Engineer: The target is bacterial muconolactone delta-isomerase: MNLLSLSALVLGVGMHAQAQGAAMPAPPPVPVTDVMVLLTRKPSVSVSDLMKVLPEEARETMLLYLDGKIDQWYSRADGKGVVFFLRCNTVEEAKAIMGSLPLDKAGMVDLEFIPVGPLSPMRLLMKPQTGETGTK

The starting minibinder is: GFFFDAWSFFFDISYLFNRNLKKLKNDEDVKKFVKEIPSIFSEYGFSDVGEDIGKDIEKELKKYLKRRR

Folding the sequences together gives this model.
């Protein structure tokens, strides 16, 4: 039973009917264990204005980290912002977490959300159940 | 040092957490870790809030360590 290969998915551009999917069977969905957040300071925000919010931003971020909401937290080497790996399972949850933080509330940042999970284990990739073998 | 980069503040905070949090084993390690927070805040001109924030973090850090093991 290939429940994860509900691969009646759309393949053709401009066709939303269940186009023939023989070319690319859908792999099992990646279990989402984190949402990566790319935080970028808006170019219109001065460093002086940013600095007024930074102490409270750091406070709240440290608290989220210790509450188990943040797995990793990095300053970007390009000087444009921060990268978070939020321990949550959906972008909706990640947006709620980030929406509690002062920089986002103040409209000073742009956020990009990328849900991620573990790379599929080799034993899972070796299972003959990949693709549409034995399902509808 | 002699020039200020807003993201250096976040670098110092995140580096403290990413490098040192998992190494904490006992109450003395916790005290040393927590004291870094107001020290970093003071270096960037945030002395007025650094101690209070450090207290909040110490309280939550003790809870965090219990959950970790």

Analyst: Every structure and binding outcome here is a computed prediction, untested by experiment.

Engineer: The first trial changes binder phenylalanine 9 to valine, phenylalanine 11 to tyrosine, phenylalanine 17 to arginine and leucine 21 to valine. On the target, Phe9 touches Leu54 and Ala58, Phe11 grazes Ser75, and Phe17 and Leu21 share Tyr65 and Leu66, with Phe17 also reaching Met62. Would this strengthen the grip?

Analyst: No, the predicted grip is far weaker, with no reliable placement. Arginine probably suits that nonpolar patch poorly, though the smaller valines may also cost packing.

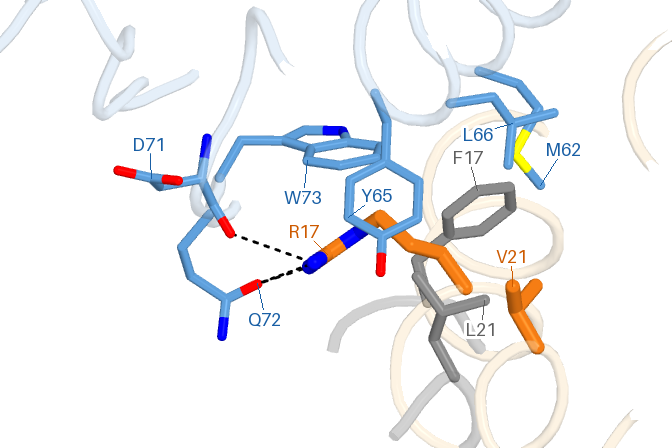
Phenylalanine 17 to arginine and leucine 21 to valine, old side chains gray and new orange, with target Met62, Tyr65 and Leu66 in blue. Each close-up shows one of several predicted models, with close polar atoms joined by dashes; only those that persist from model to model count as bonds in the text.

Engineer: Any benefit from glutamate 60 to valine and arginine 67 to lysine? Glu60 rests against target Leu63, and Arg67 hydrogen-bonds to target Leu66's backbone.

Analyst: None, it's a predicted liability. Val60 meets target Leu66, but Lys67 has no lasting contact. Losing arginine's bond may matter, despite new hydrogen bonds elsewhere.

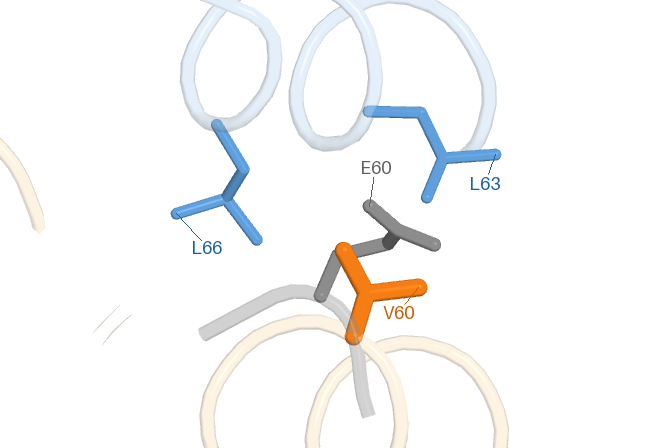
Glutamate 60 to valine, with target Leu63 and Leu66.

Engineer: Take tryptophan 7 to leucine, asparagine 18 to valine, phenylalanine 46 to valine and arginine 67 to tyrosine. On the target, Trp7 lies against Leu50 and Gly79 through Val82, hydrogen-bonding to Ser75 and Gly79. Asn18 grazes target Trp73, Phe46 covers Met51, Leu54 and Pro55, and Arg67 bonds to Leu66. Would the grip tighten or loosen?

Analyst: Loosen greatly, in the prediction. No trustworthy complex emerges, perhaps because two large aromatic contacts shrink together.

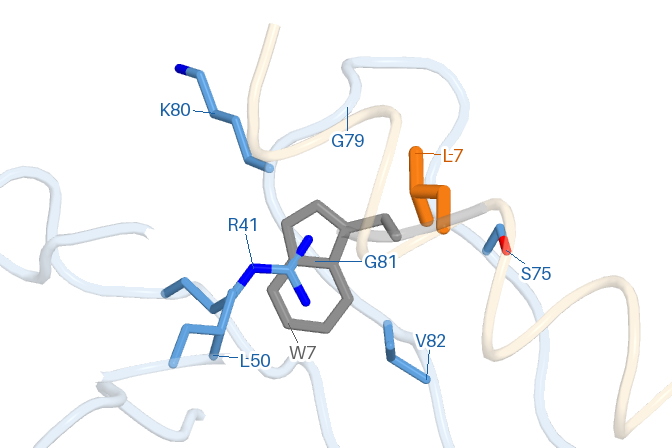
Tryptophan 7 to leucine, with target Leu50, Gly79 and Val82.

Engineer: Would tryptophan 7 to glutamine, phenylalanine 17 to lysine, asparagine 18 to leucine and leucine 61 to phenylalanine change binding? Besides the contacts already described, Leu61 touches target Leu66.

Analyst: Yes, modelled binding is far weaker and the placement uncertain. Polar replacements for Trp7 and Phe17 plausibly sacrifice hydrophobic burial.

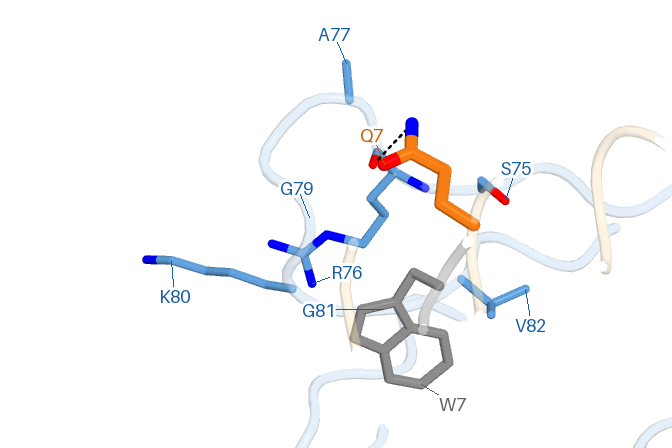
Tryptophan 7 to glutamine, with target Ser75, Gly79 and Val82.

Engineer: Does tryptophan 7 to leucine with glutamate 60 to phenylalanine lose or gain affinity? The originals meet the target's Gly79 loop and Leu63, respectively.

Analyst: It loses predicted affinity. Phe60 covers target Leu63 and Leu66, but Leu7 keeps only target Gly79 and Gly81. Leucine likely cannot replace tryptophan's broad, hydrogen-bonding ring.

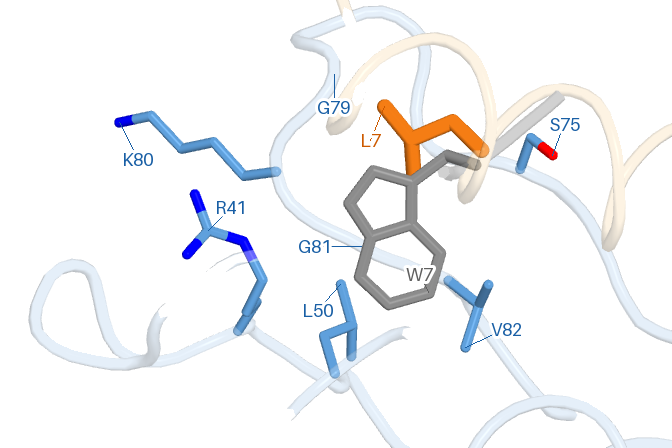
Tryptophan 7 to leucine, with target Gly79, Gly81 and Val82.

Engineer: Do tyrosine 44 to isoleucine and arginine 67 to asparagine make the binder stick better? Tyr44 brushes target Met51, while Arg67 bonds to target Leu66.

Analyst: No, computed binding is much worse. Ile44 settles against Met51, but Asn67 has no steady partner, and binder Trp7 and Ile37 lose target Gly79 and Met62, respectively. Those losses may outweigh the gains.

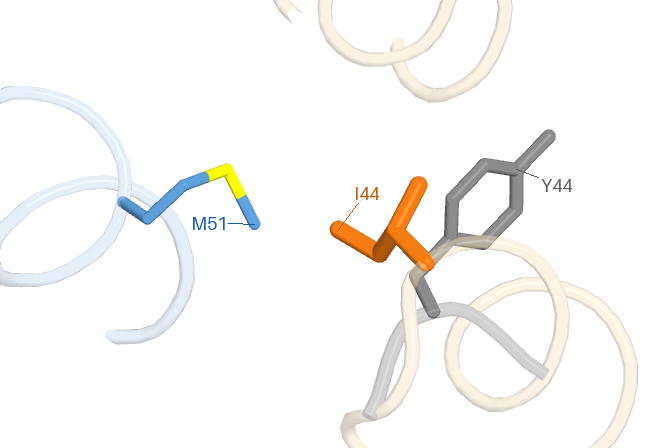
Tyrosine 44 to isoleucine, with target Met51.

Engineer: Consider phenylalanine 10 to lysine, proline 38 to lysine, phenylalanine 46 to tyrosine and glutamate 60 to lysine. Phe10 sits among target Leu54, Glu57, Ala58, Trp73 and Val82. Pro38 has no steady contact, Phe46 covers the target's Met51 patch, and Glu60 its Leu63. Is the grip stronger?

Analyst: No, predicted binding stays roughly where it was. Lys10 and Lys60 form salt bridges with target Glu57 and Asp67, and Tyr46 bonds to target Met51's backbone. These may offset losing Phe10's ring. The starting sequence remains the working design.

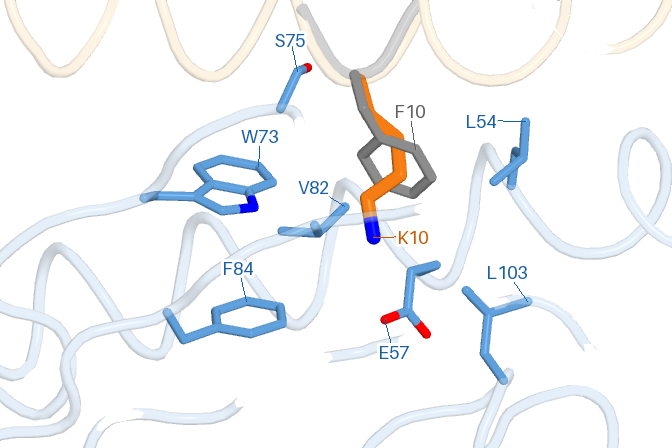
Phenylalanine 10 to lysine, with target Leu54, Glu57 and Trp73.

Engineer: Any benefit from serine 14 to histidine, leucine 21 to phenylalanine, phenylalanine 41 to tryptophan and arginine 67 to isoleucine? On the target, Ser14 touches Trp73, Phe41 touches Pro55 and Met62, and the other two meet Leu66.

Analyst: None, it's a large predicted liability, without a dependable bound arrangement. Three bulkier side chains may crowd the interface.

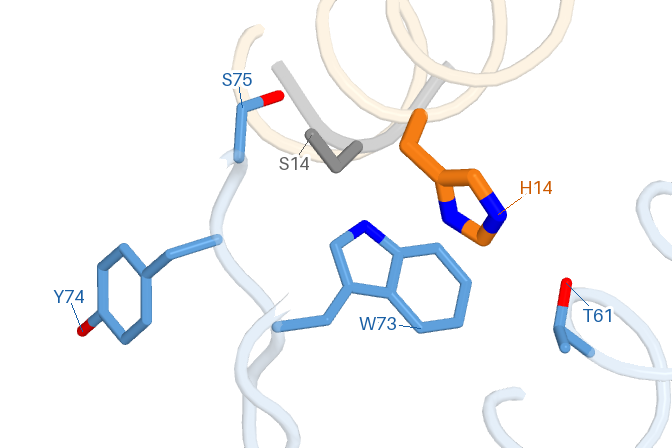
Serine 14 to histidine, with target Thr61 and Trp73.

Engineer: Would tryptophan 7 to leucine, serine 14 to methionine, glutamate 60 to phenylalanine and leucine 61 to tryptophan tighten or loosen the grip? The originals contact the target's Gly79 loop, Trp73, Leu63 and Leu66, respectively.

Analyst: Loosen it sharply, as modelled, leaving the binder's position unresolved. Added bulk at 14 and 61 may compound the loss of Trp7.

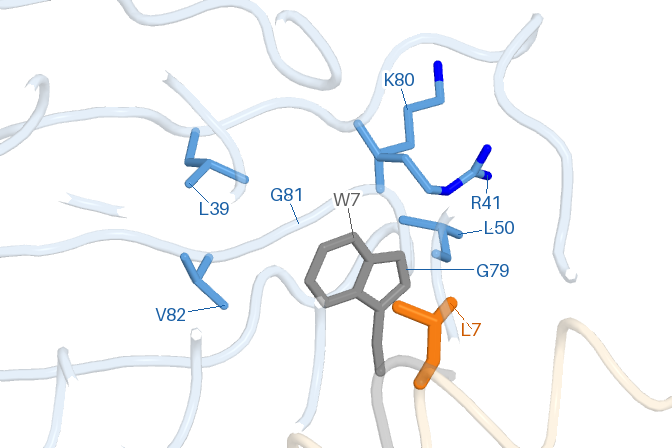
Tryptophan 7 to leucine, with target Leu39, Leu50 and Val82.

Engineer: Would phenylalanine 41 to tyrosine and phenylalanine 46 to tyrosine leave binding any different? Both rings touch target Pro55, with Phe41 also on Met62 and Phe46 on Met51 and Leu54.

Analyst: Yes, it is predicted to be stronger, and this becomes the working design. Tyr41 hydrogen-bonds to the target backbone at Pro55 and Arg59, and Tyr46 at Met51. The hydroxyls seem to add polar anchors while the rings stay against Pro55, though neither substitution is tested alone.

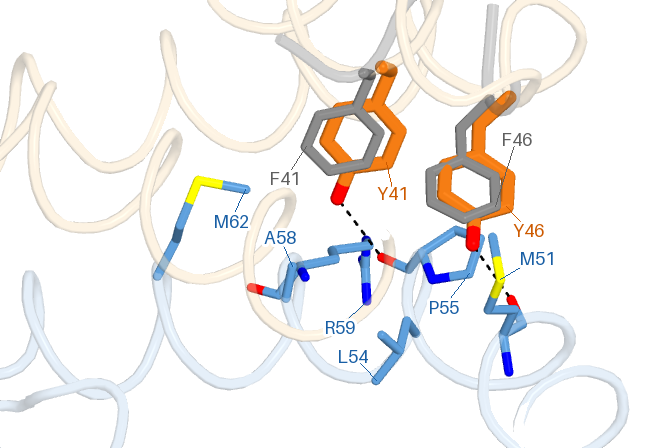
Phenylalanines 41 and 46 to tyrosine, with target Met51, Pro55 and Arg59.

Engineer: Is affinity lost or gained with phenylalanine 4 to tyrosine, leucine 21 to valine, aspartate 56 to tyrosine and leucine 61 to methionine? Phe4 now has no stable contact, both leucines touch target Leu66, and Asp56 forms a salt bridge with target Arg59.

Analyst: Much predicted affinity is lost, and no convincing complex forms. Removing the charge pair and disturbing the packing around Leu66 are both plausible causes.

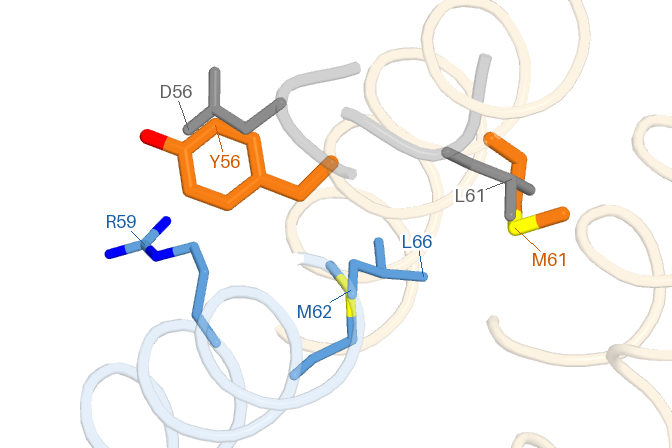
Aspartate 56 to tyrosine and leucine 61 to methionine, with target Arg59, Met62 and Leu66.

Engineer: Do isoleucine 13 to phenylalanine and isoleucine 57 to methionine help it stick? Both touch target Met62, with Ile13 also on Trp73 and Ile57 on Leu63.

Analyst: No, expected binding is far worse. Phe13 trades target Trp73 for Ala58, and Met57 keeps the same partners. Binder Ile37 and Tyr41 lose Met62, and Phe17 loses target Tyr65, suggesting the new shapes displace their neighbours.

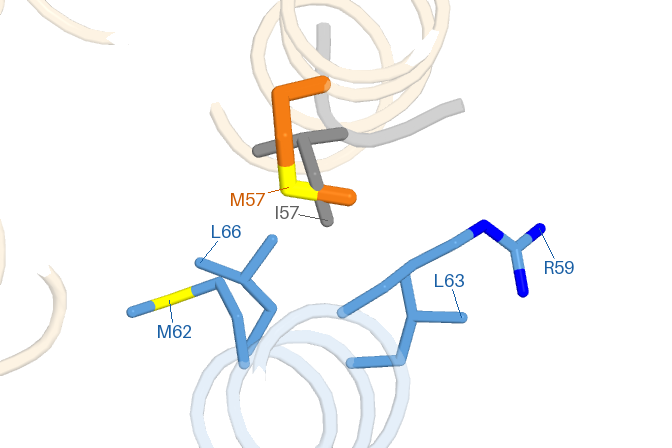
Isoleucine 57 to methionine, with target Met62 and Leu63.

Engineer: Would phenylalanine 17 to isoleucine, isoleucine 37 to phenylalanine, isoleucine 53 to tyrosine and aspartate 56 to glutamate strengthen the grip? The first two share target Met62, the others target Arg59.

Analyst: No, the modelled grip weakens greatly, with no credible placement. Phe17 and Ile37 are replaced by other hydrophobic residues, so shape may matter as well as chemistry.

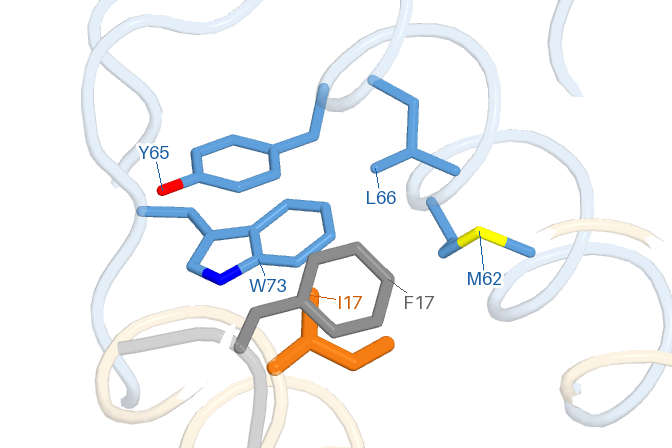
Phenylalanine 17 to isoleucine, with target Met62, Tyr65 and Leu66.

Engineer: Any benefit from phenylalanine 2 to valine, asparagine 18 to lysine, serine 47 to alanine and isoleucine 57 to leucine? Phe2 and Ser47 lack steady contacts, Asn18 grazes target Tyr65 and Trp73, and Ile57 meets target Met62 and Leu63.

Analyst: Yes, a predicted benefit, and all four enter the working design. Lys18 lies against target Trp73, hydrogen-bonding to its backbone and to Gln72. Leu57 keeps the same partners. Binder Ala6 gains target Val47, and Trp7 gains target Leu39 and Leu54 while losing Lys80 and its Gly79 bond. Lysine's reach may help, but its contribution isn't isolated.

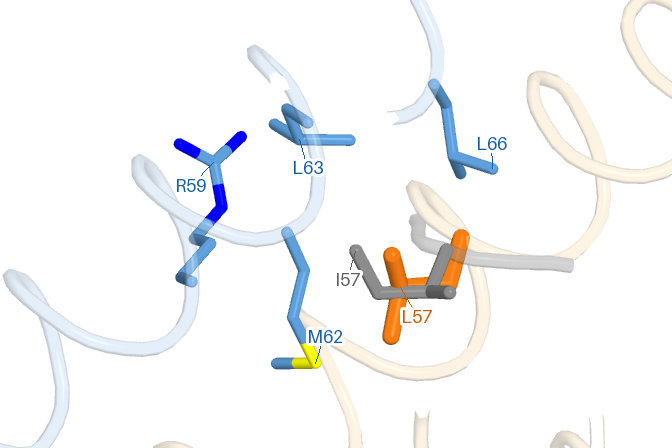
Isoleucine 57 to leucine, with target Met62 and Leu63.

Engineer: Would alanine 6 to proline and phenylalanine 10 to proline tighten or loosen the grip? Ala6 touches target Val47, and Phe10 nestles between the target's Leu54 helix and its Trp73 and Val82 strands.

Analyst: Loosen it severely, by prediction. Pro6 adds target Met51, but Pro10 retains only target Leu54. Proline probably leaves that space unfilled and may distort the binder's first helix.

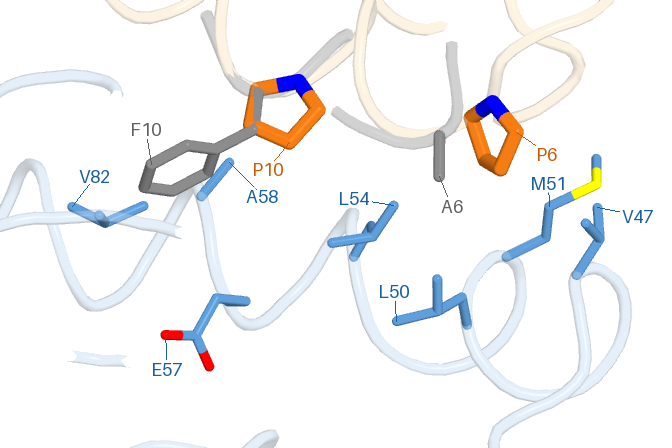
Phenylalanine 10 and alanine 6 to proline, with target Val47, Met51 and Leu54.

Engineer: Would phenylalanine 9 to histidine, phenylalanine 11 to tyrosine, isoleucine 53 to glutamate and leucine 61 to glutamate alter binding? On the target, Phe9 covers Leu54, Pro55 and Ala58, Phe11 meets Ser75 and Val82, Ile53 meets Arg59, and Leu61 meets Leu66.

Analyst: Yes, computed binding is far weaker, with no reliable orientation. Making four nonpolar contacts more polar likely makes them costlier to bury.

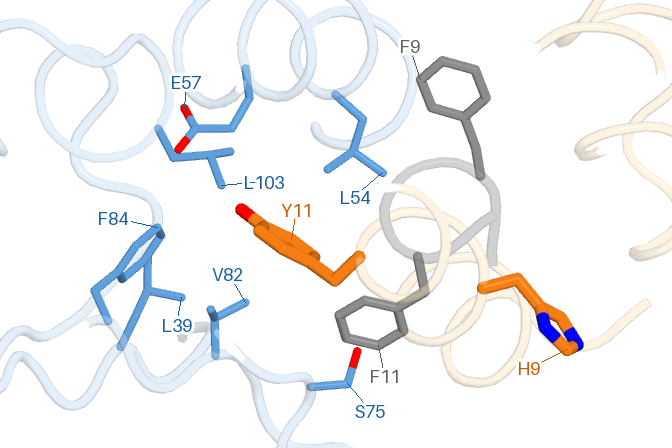
Phenylalanine 11 to tyrosine and phenylalanine 9 to histidine, with target Leu54, Ser75 and Val82.

Engineer: Is affinity lost or gained with phenylalanine 3 to glutamate, phenylalanine 11 to tyrosine, lysine 18 to glycine and serine 42 to threonine? Phe3 and Ser42 have no lasting contacts, Phe11 touches target Ser75 and Val82, and Lys18 bonds to target Gln72 and Trp73.

Analyst: Predicted affinity falls steeply. None of the new residues engages the target steadily, and binder Ala6 and Trp7 lose their recent gains. The losses at 11 and 18 probably contribute, and glycine may destabilize the helix.

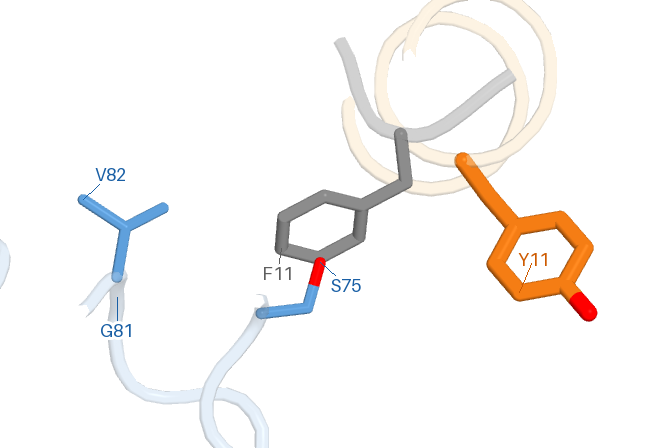
Phenylalanine 11 to tyrosine, with target Ser75, Gly81 and Val82.

Engineer: Which design is best overall?

Analyst: The working design carrying Val2, Lys18, Tyr41, Tyr46, Ala47 and Leu57 has a confidently modelled interface and is predicted to bind far better than the start: GVFFDAWSFFFDISYLFKRNLKKLKNDEDVKKFVKEIPSIYSEYGYADVGEDIGKDLEKELKKYLKRRR

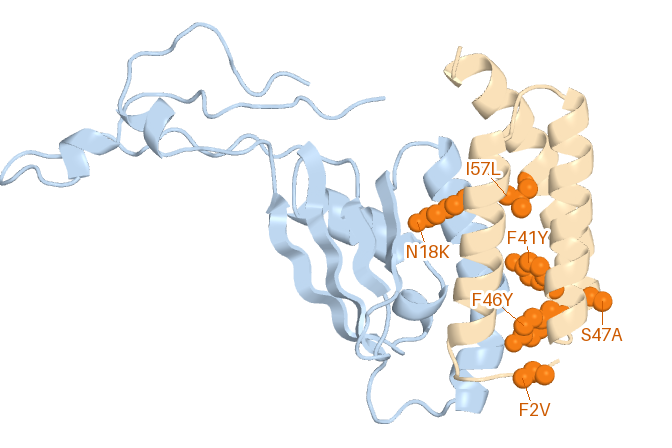
The final complex, with the target pale blue, the binder pale orange and side chains differing from the start as orange spheres.

Engineer: What does this target want from a binder?

Analyst: The predictions favor a closely fitted hydrophobic face. On the binder's first helix, that means Trp7 near target Leu50 and Val82, Phe9 and Phe10 around target Leu54, and Phe17 across target Met62, Tyr65 and Leu66. Aliphatic residues at binder 13, 21, 57 and 61 complete the cover over that last patch.

They also favor polar groups with definite partners: binder Tyr41, Tyr46 and Arg67 bonding to the target's backbone, Lys18 reaching target Gln72 and Trp73, and Asp56 pairing with target Arg59.

Designs that shrink Trp7, replace Phe17 or Arg67, enlarge positions 13 or 14, or put proline at 10 are all predicted to bind worse, while lysine at 10 appears tolerable beside target Glu57. Since every trial combines substitutions, these preferences for single positions remain inferences.